# Substitutions in a minibinder against ATP synthase epsilon chain

The target is the ATP synthase epsilon chain from Alkaliphilus.

Target sequence: MASKFHLQVIAPDKILLDEEVEKVIVRSTSGDIAILHDHIPMVAPLSIGQMTIINDGNKREAAVASGFVHIDLEKTVIMADAAEWPEEIDVDRAKQAKARAEDRLKNNYEKMDRIRAEIALHKALNRINVVEKKK

Starting binder sequence: MTIEELFRLIREHAKNGSDPFRVQAYEFLEKFVKRARDNGEDISEKTEEIIRELAKELAEAVEERQ

This is the structural model for those sequences.
């Protein structure tokens, strides 16, 4: 029987998940972190990426924007600017956001505007990838 | 005590404790609460409870590591 831990994933508008799970993988700024019941306590920043949850032989994936993970012995909390299951993602809106970000990068020489546009592009690509991978 | 009052106390404590990831976590959590309130009229009681417990755990971890 695989050991579980309590995982809570929250965004400003919702609780995405509040369950006992076997494993969660998230993208940190230093690479992926795989979290199981025996992970040492830590706090780490999260980058834009895919979150993978493994529970009872099932694999679920979600798009996660920037955030933080707080790992404790009994509970892990992921807090993110946005967290979305594939079925919650409006892929057409994400494709429009991608196109806008690409246009801003093509025609923008301002450093801070380029940084904002690159972040927007990364968020849009992540949403699209999560939806298309699910299929 | 309000969530904002709790965050002010935690931020001052973290500033003195010098763990930069925890400081960033507190700043993110404060912005997170502001965005939740701006996007909706109310944060759900369950969501608020999670946020309060996380903030308390972050504050306690800073104190214990000194």
């Amino acid at each position: 029987m695989a050991s579980k831990f309590h995982l809570q994933v929250i965004a400003p508008d919702k609780i995405l998940l509040d369950e006992e799970v076997e494993k969660v993988i998230v993208r940190s700024t230093s690479g992926d972190i795989a979290i199981l019941h025996d992970h040492i306590p830590m706090v780490a920043p999260l980058s834009i990426g895919q979150m993978t949850i493994i529970n009872d032989g099932n694999k679920r994936e979600a798009a996660v924007a920037s955030g933080f993970v707080h790992i404790d012995l009994e509970k892990t909390v992921i807090m993110a600017d946005a967290a979305e299951w594939p079925e919650e993602i409006d892929v057409d809106r994400a494709k429009q956001a991608k196109a806008r970000a690409e246009d801003r990068l093509k025609n923008n020489y301002e450093k801070m505007d380029r940084i904002r546009a690159e972040i927007a592009l990364h968020k849009a690509l992540n949403r699209i990838n999560v939806v298309e991978k699910k299929k | 005590m309000t969530i904002e009052e709790l965050f002010r106390l935690i931020r001052e404590h973290a500033k003195n404790g010098s763990d930069p990831f925890r400081v960033q976590a507190y700043e993110f959590l404060e912005k997170f609460v502001k965005r939740a309130r701006d996007n909706g009229e109310d944060i759900s009681e369950k969501t608020e409870e999670i946020i309060r417990e996380l903030a308390k755990e972050l504050a306690e971890a800073v104190e214990e590591r000194q």

Nothing here is measured in a lab: the structures are computed, and each effect is judged from the predicted interface.

## L29A + F32M + K46N + E57N

The sequence containing L29A + F32M + K46N + E57N is predicted to bind more loosely than the starting design, which remains the parent sequence. In the parent, binder L29 rests on target M79, F32 covers target I10, A11, P12, M79 and A80, and K46 touches target I15 and pairs with target D18. Binder E57 lies near the like charge of target D72. The mutant cannot be placed reliably, and no single substitution can be blamed.

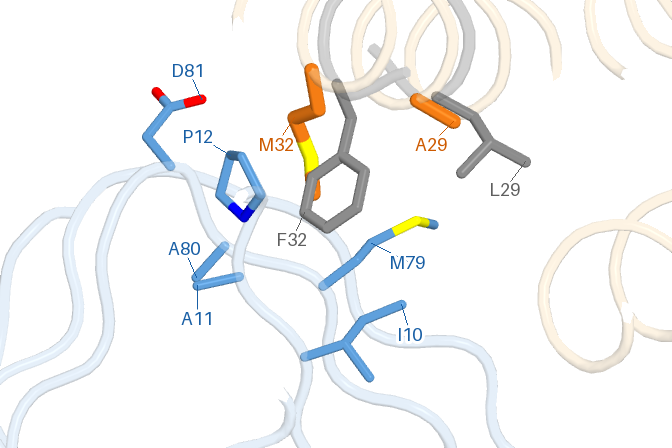
F32M and L29A on the parent's pose near target I10, P12 and M79, with old side chains gray, new ones orange and target residues blue. The close-ups each come from a single predicted structure, whose polar contacts are dashed; a bond that most other predictions lack is treated as absent in the text.

## F21I

Against the parent sequence, F21I is predicted to leave binding about the same. In helix 2, binder F21 touches target P45, while I21 reaches target V43, A44, P45 and F68 in a different pose. The wider contact brings no clear gain, and F21 stays.

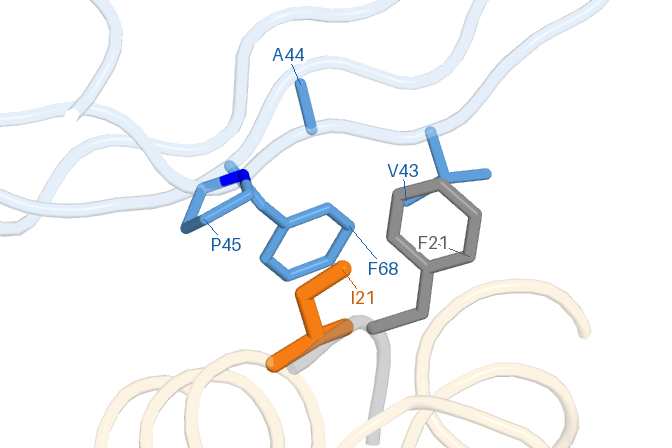
F21I with target V43, A44, P45 and F68, the old binder overlaid on the new pose.

## F32I

The predicted affinity conferred by F32I trails that of the parent sequence. The binder's ring spans target I10, A11, P12, M79 and A80, and without it the binding geometry is uncertain. A shorter, branched isoleucine probably cannot cover this nonpolar patch as well. F32 stays.

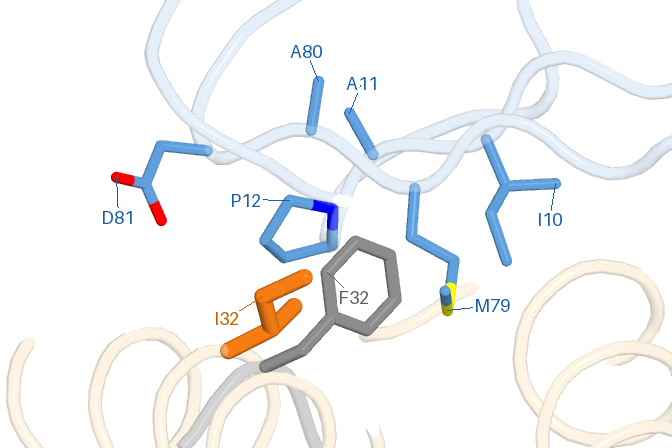
F32I beside target I10, A11, P12, M79 and A80.

## A25L

All told, the A25L mutant is predicted to bind much more strongly, and it becomes the parent sequence. Both side chains lie against target F68, and the only contact change elsewhere is that binder F28 leaves target A80. Leucine plausibly buries more of the target's aromatic ring than alanine's methyl group can.

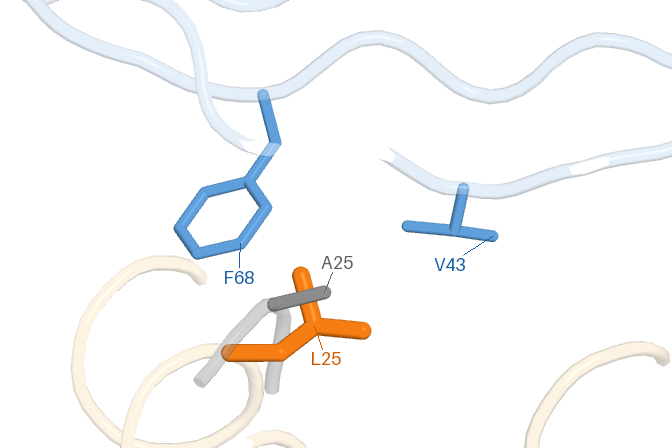
A25L beside target V43 and F68.

## F32L

The sequence containing F32L is predicted to bind far more loosely and is dropped. Binder F32 sits on target I10, A11, P12 and M79, whereas the mutant has no dependable placement. As with isoleucine, being hydrophobic seems insufficient without the ring's size and flat shape.

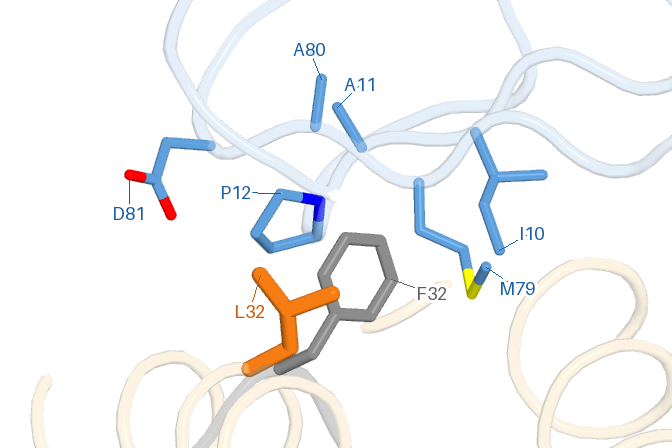
F32L beside target I10, A11, P12, M79 and A80.

## L54M

Against the parent sequence, L54M is expected to leave affinity essentially unchanged, so L54 stays. In helix 3, methionine keeps leucine's contacts with target H70 and M79 and adds target V77. Binder F28 gains target A80 and binder T47 gains target I10, but binder Q24, L29 and N39 lose their respective links to target F68, M79 and the P12 backbone. These shifts may cancel out.

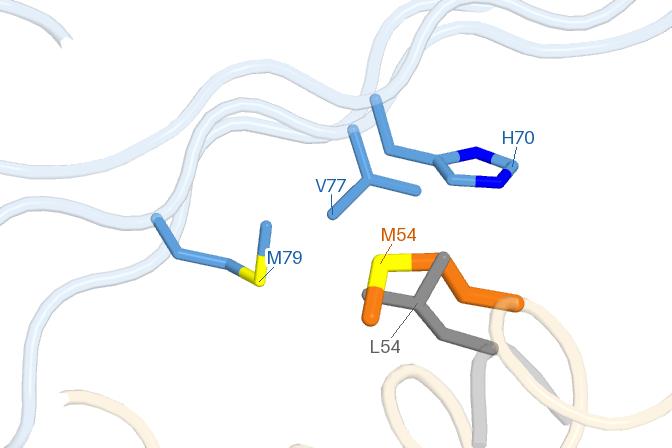
L54M beside target H70, V77 and M79.

## F32E

The computed affinity with F32E falls far below that of the parent sequence, which is retained. No trustworthy pose emerges. Glutamate would put a charge where the ring meets target I10, A11, P12 and M79, and these nonpolar residues probably cannot repay the cost of stripping its water.

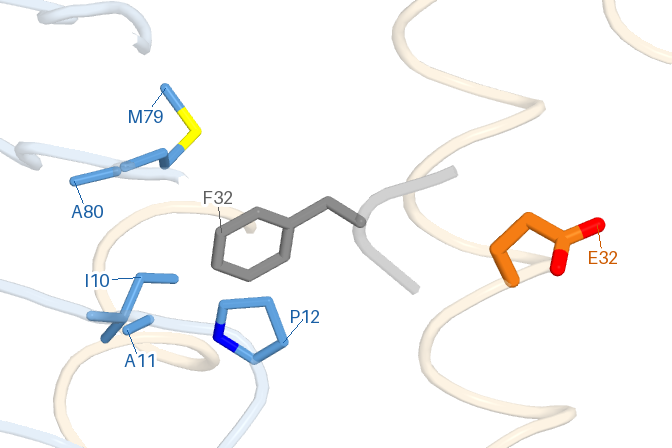
F32E on the parent's pose, with target I10, A11, P12, M79 and A80.

## F32M

Overall, the F32M mutant is predicted to bind more weakly and is set aside. Methionine still reaches target I10, P12 and M79 but loses A11, while binder F28 regains target A80. A long, flexible side chain appears to be only a partial stand-in for the ring.

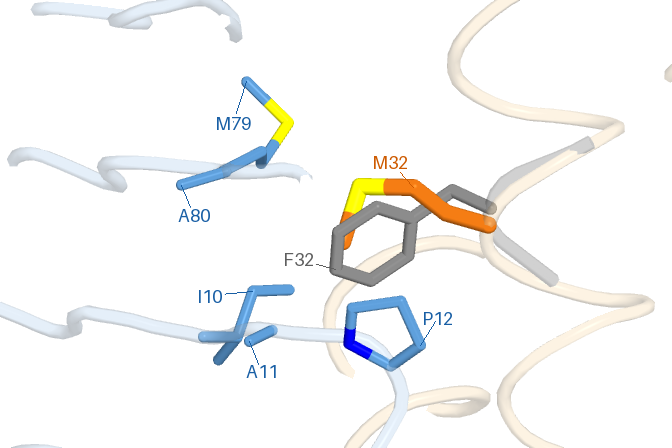
F32M beside target I10, A11, P12, M79 and A80.

## L29K

The sequence containing L29K is modelled as binding much more loosely, so L29 stays. The leucine touches target M79, and the lysine mutant has no reliable pose. A charge beside this hydrophobic contact may be costly to bury, or may disturb the binder's own helix packing.

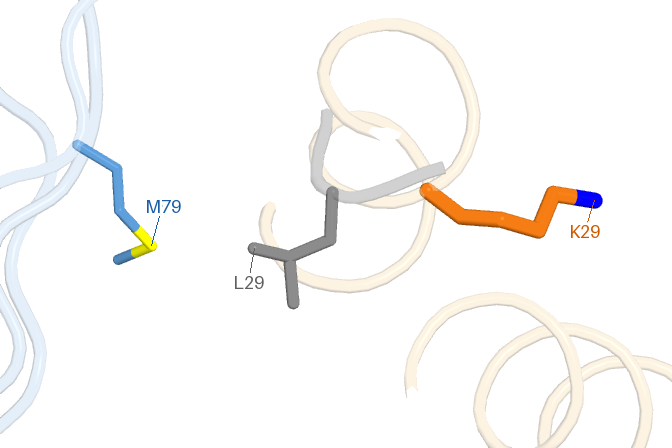
L29K on the parent's pose, with target M79.

## T47I

Against the parent sequence, T47I is predicted to make a better binder, and it is carried forward. In helix 3, threonine only grazes target I10 and I15, whereas isoleucine settles against target P12. Replacing a hydroxyl with more hydrocarbon likely suits this nonpolar surface, even though binder E57 loses a hydrogen bond to target H70.

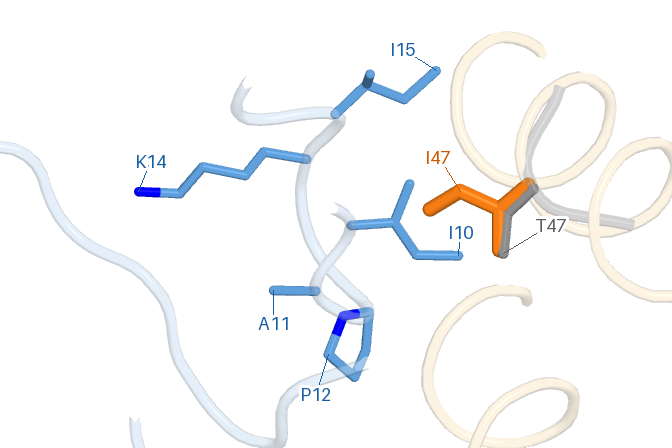
T47I beside target I10, A11, P12, K14 and I15.

## L54V

The predicted affinity conferred by L54V exceeds that of the parent sequence, and the substitution is kept. Valine holds on to target H70 and trades target M79 for V77. Binder F32 now reaches target A80, and binder E57 leans on target H70. Since methionine here makes little difference, the smaller valine may help by letting its neighbours sit closer.

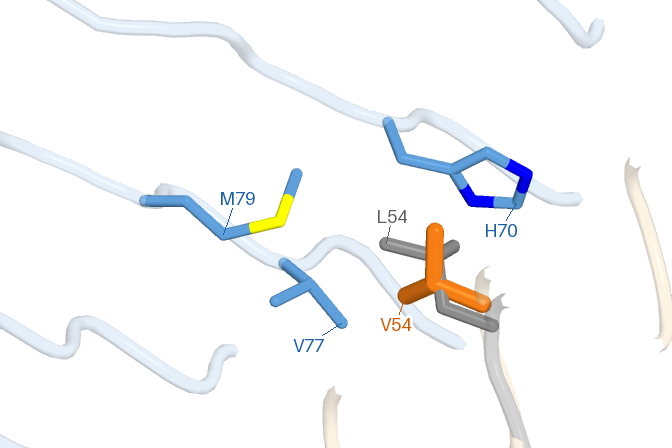
L54V beside target H70, V77 and M79.

## E57A

All told, the E57A mutant is predicted to bind about as well as the parent sequence, and E57 stays. Glutamate lies against target H70 but close to the negative target D72, while alanine hardly reaches either. Relief from repulsion may offset the lost packing, or both may matter little.

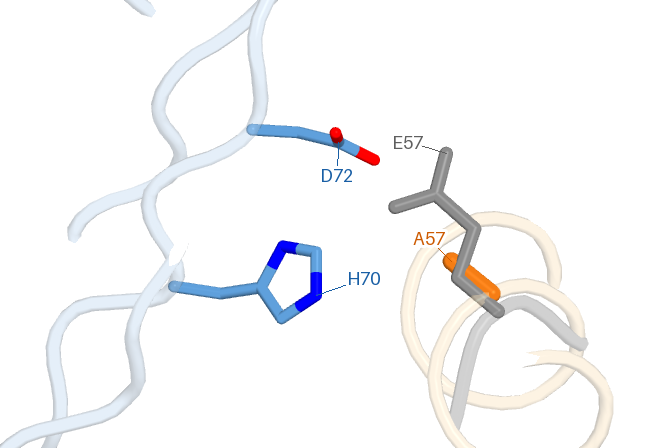
E57A beside target H70 and D72.

## F32L + I43V + I47L + I51K

The sequence containing F32L + I43V + I47L + I51K is predicted to bind far more loosely and is discarded. In the parent, binder F32 covers the patch around target P12 and M79, I43 meets target K14 and I15, I47 meets target P12, and I51 meets target I10 and M79. The mutant's pose is uncertain. F32L alone is very damaging in an earlier parent, and I51K brings a charge to nonpolar partners, but the contributions cannot be separated.

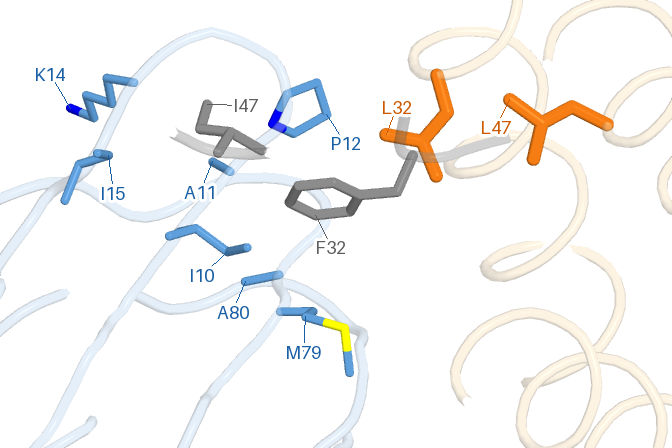
F32L and I47L beside target I10, P12, K14, I15 and M79.

## I50N

Against the parent sequence, I50N is predicted to make a much poorer binder, so I50 stays. Isoleucine lies across target strand residues Q8, I10 and V77; asparagine instead hydrogen-bonds to target Q8 and K75. Binder L29, I51 and V54 lose target M79, I10 and V77 respectively, though binder I43 gains target D13. The new polar bonds apparently cannot replace the hydrophobic packing.

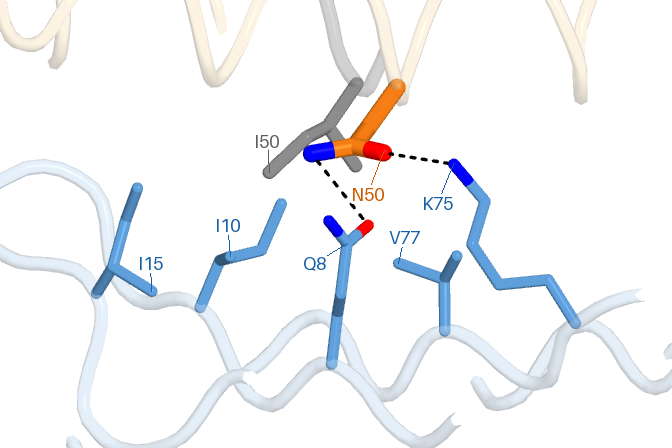
I50N beside target Q8, I10, I15, K75 and V77.

## Q24S

The expected affinity with Q24S roughly equals that of the parent sequence, which is kept. Glutamine and serine both merely brush target F68, suggesting that this position contributes little.

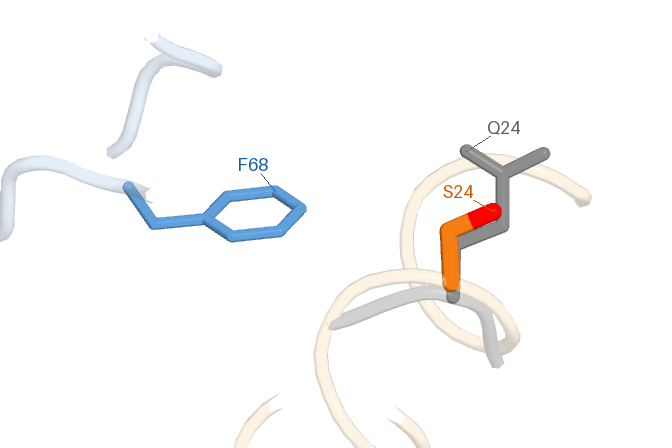
Q24S beside target F68.

## G17T + R22A + A36T + E41T

Taken together, G17T + R22A + A36T + E41T is predicted to strengthen binding, and all four are kept. Binder T36 preserves alanine's contact with target P12 and adds a hydrogen bond to its backbone. R22A removes a marginal contact with target V43, and binder positions 17 and 41 have no lasting target contact before or after. Binder I47 moves from target P12 to K14 and I15, while binder L29 and F32 lose target M79 and A80 respectively. The new hydrogen bond may contribute, but no mutant isolates it.

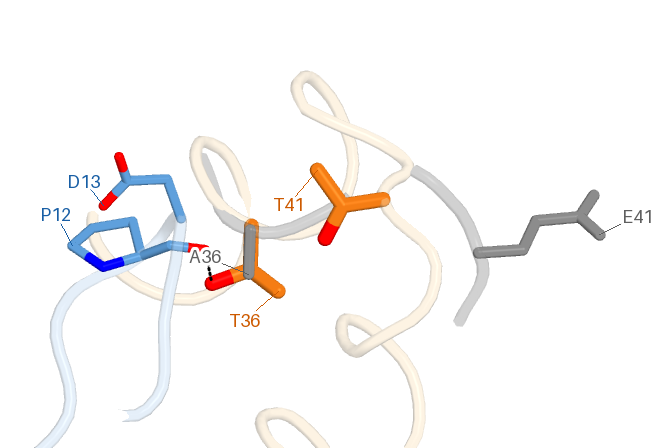
A36T and E41T, shown with target P12 and D13.

## The final design

The best design carries G17T + R22A + A25L + A36T + E41T + T47I + L54V. Its interface is modelled with confidence, and it is predicted to bind far better than the starting design.

Final sequence: MTIEELFRLIREHAKNTSDPFAVQLYEFLEKFVKRTRDNGTDISEKIEEIIREVAKELAEAVEERQ

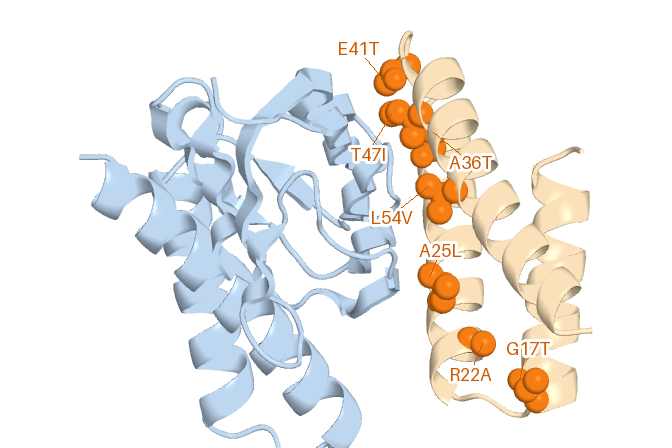
The final complex, with the target pale blue, the binder pale orange and side chains that differ from the start as orange spheres.

## What this target wants from a binder

The predictions favor hydrophobic side chains from binder helices 2 and 3 laid across the target's strands. On helix 2, they favor phenylalanine at 32 over target I10, A11, P12 and M79, and leucine at 25 against target F68, flanked by binder F21 and F28. On helix 3, they favor isoleucine at 50 over target Q8, I10 and V77, isoleucine at 47 along target P12 to I15, and a compact valine at 54 by target H70 and V77.

Polar contacts border this core. Binder R35, K46 and E53 form salt bridges with target D81, D18 and K75 respectively, and binder T36 and N39 hydrogen-bond to the target P12 backbone, although none of these is tested alone. Binder positions 21, 24 and 57 tolerate the single substitutions tried. The predictions disfavor trading the ring at binder position 32 for an aliphatic or acidic side chain, placing lysine at 29, or exchanging hydrophobic packing at 50 for hydrogen bonds.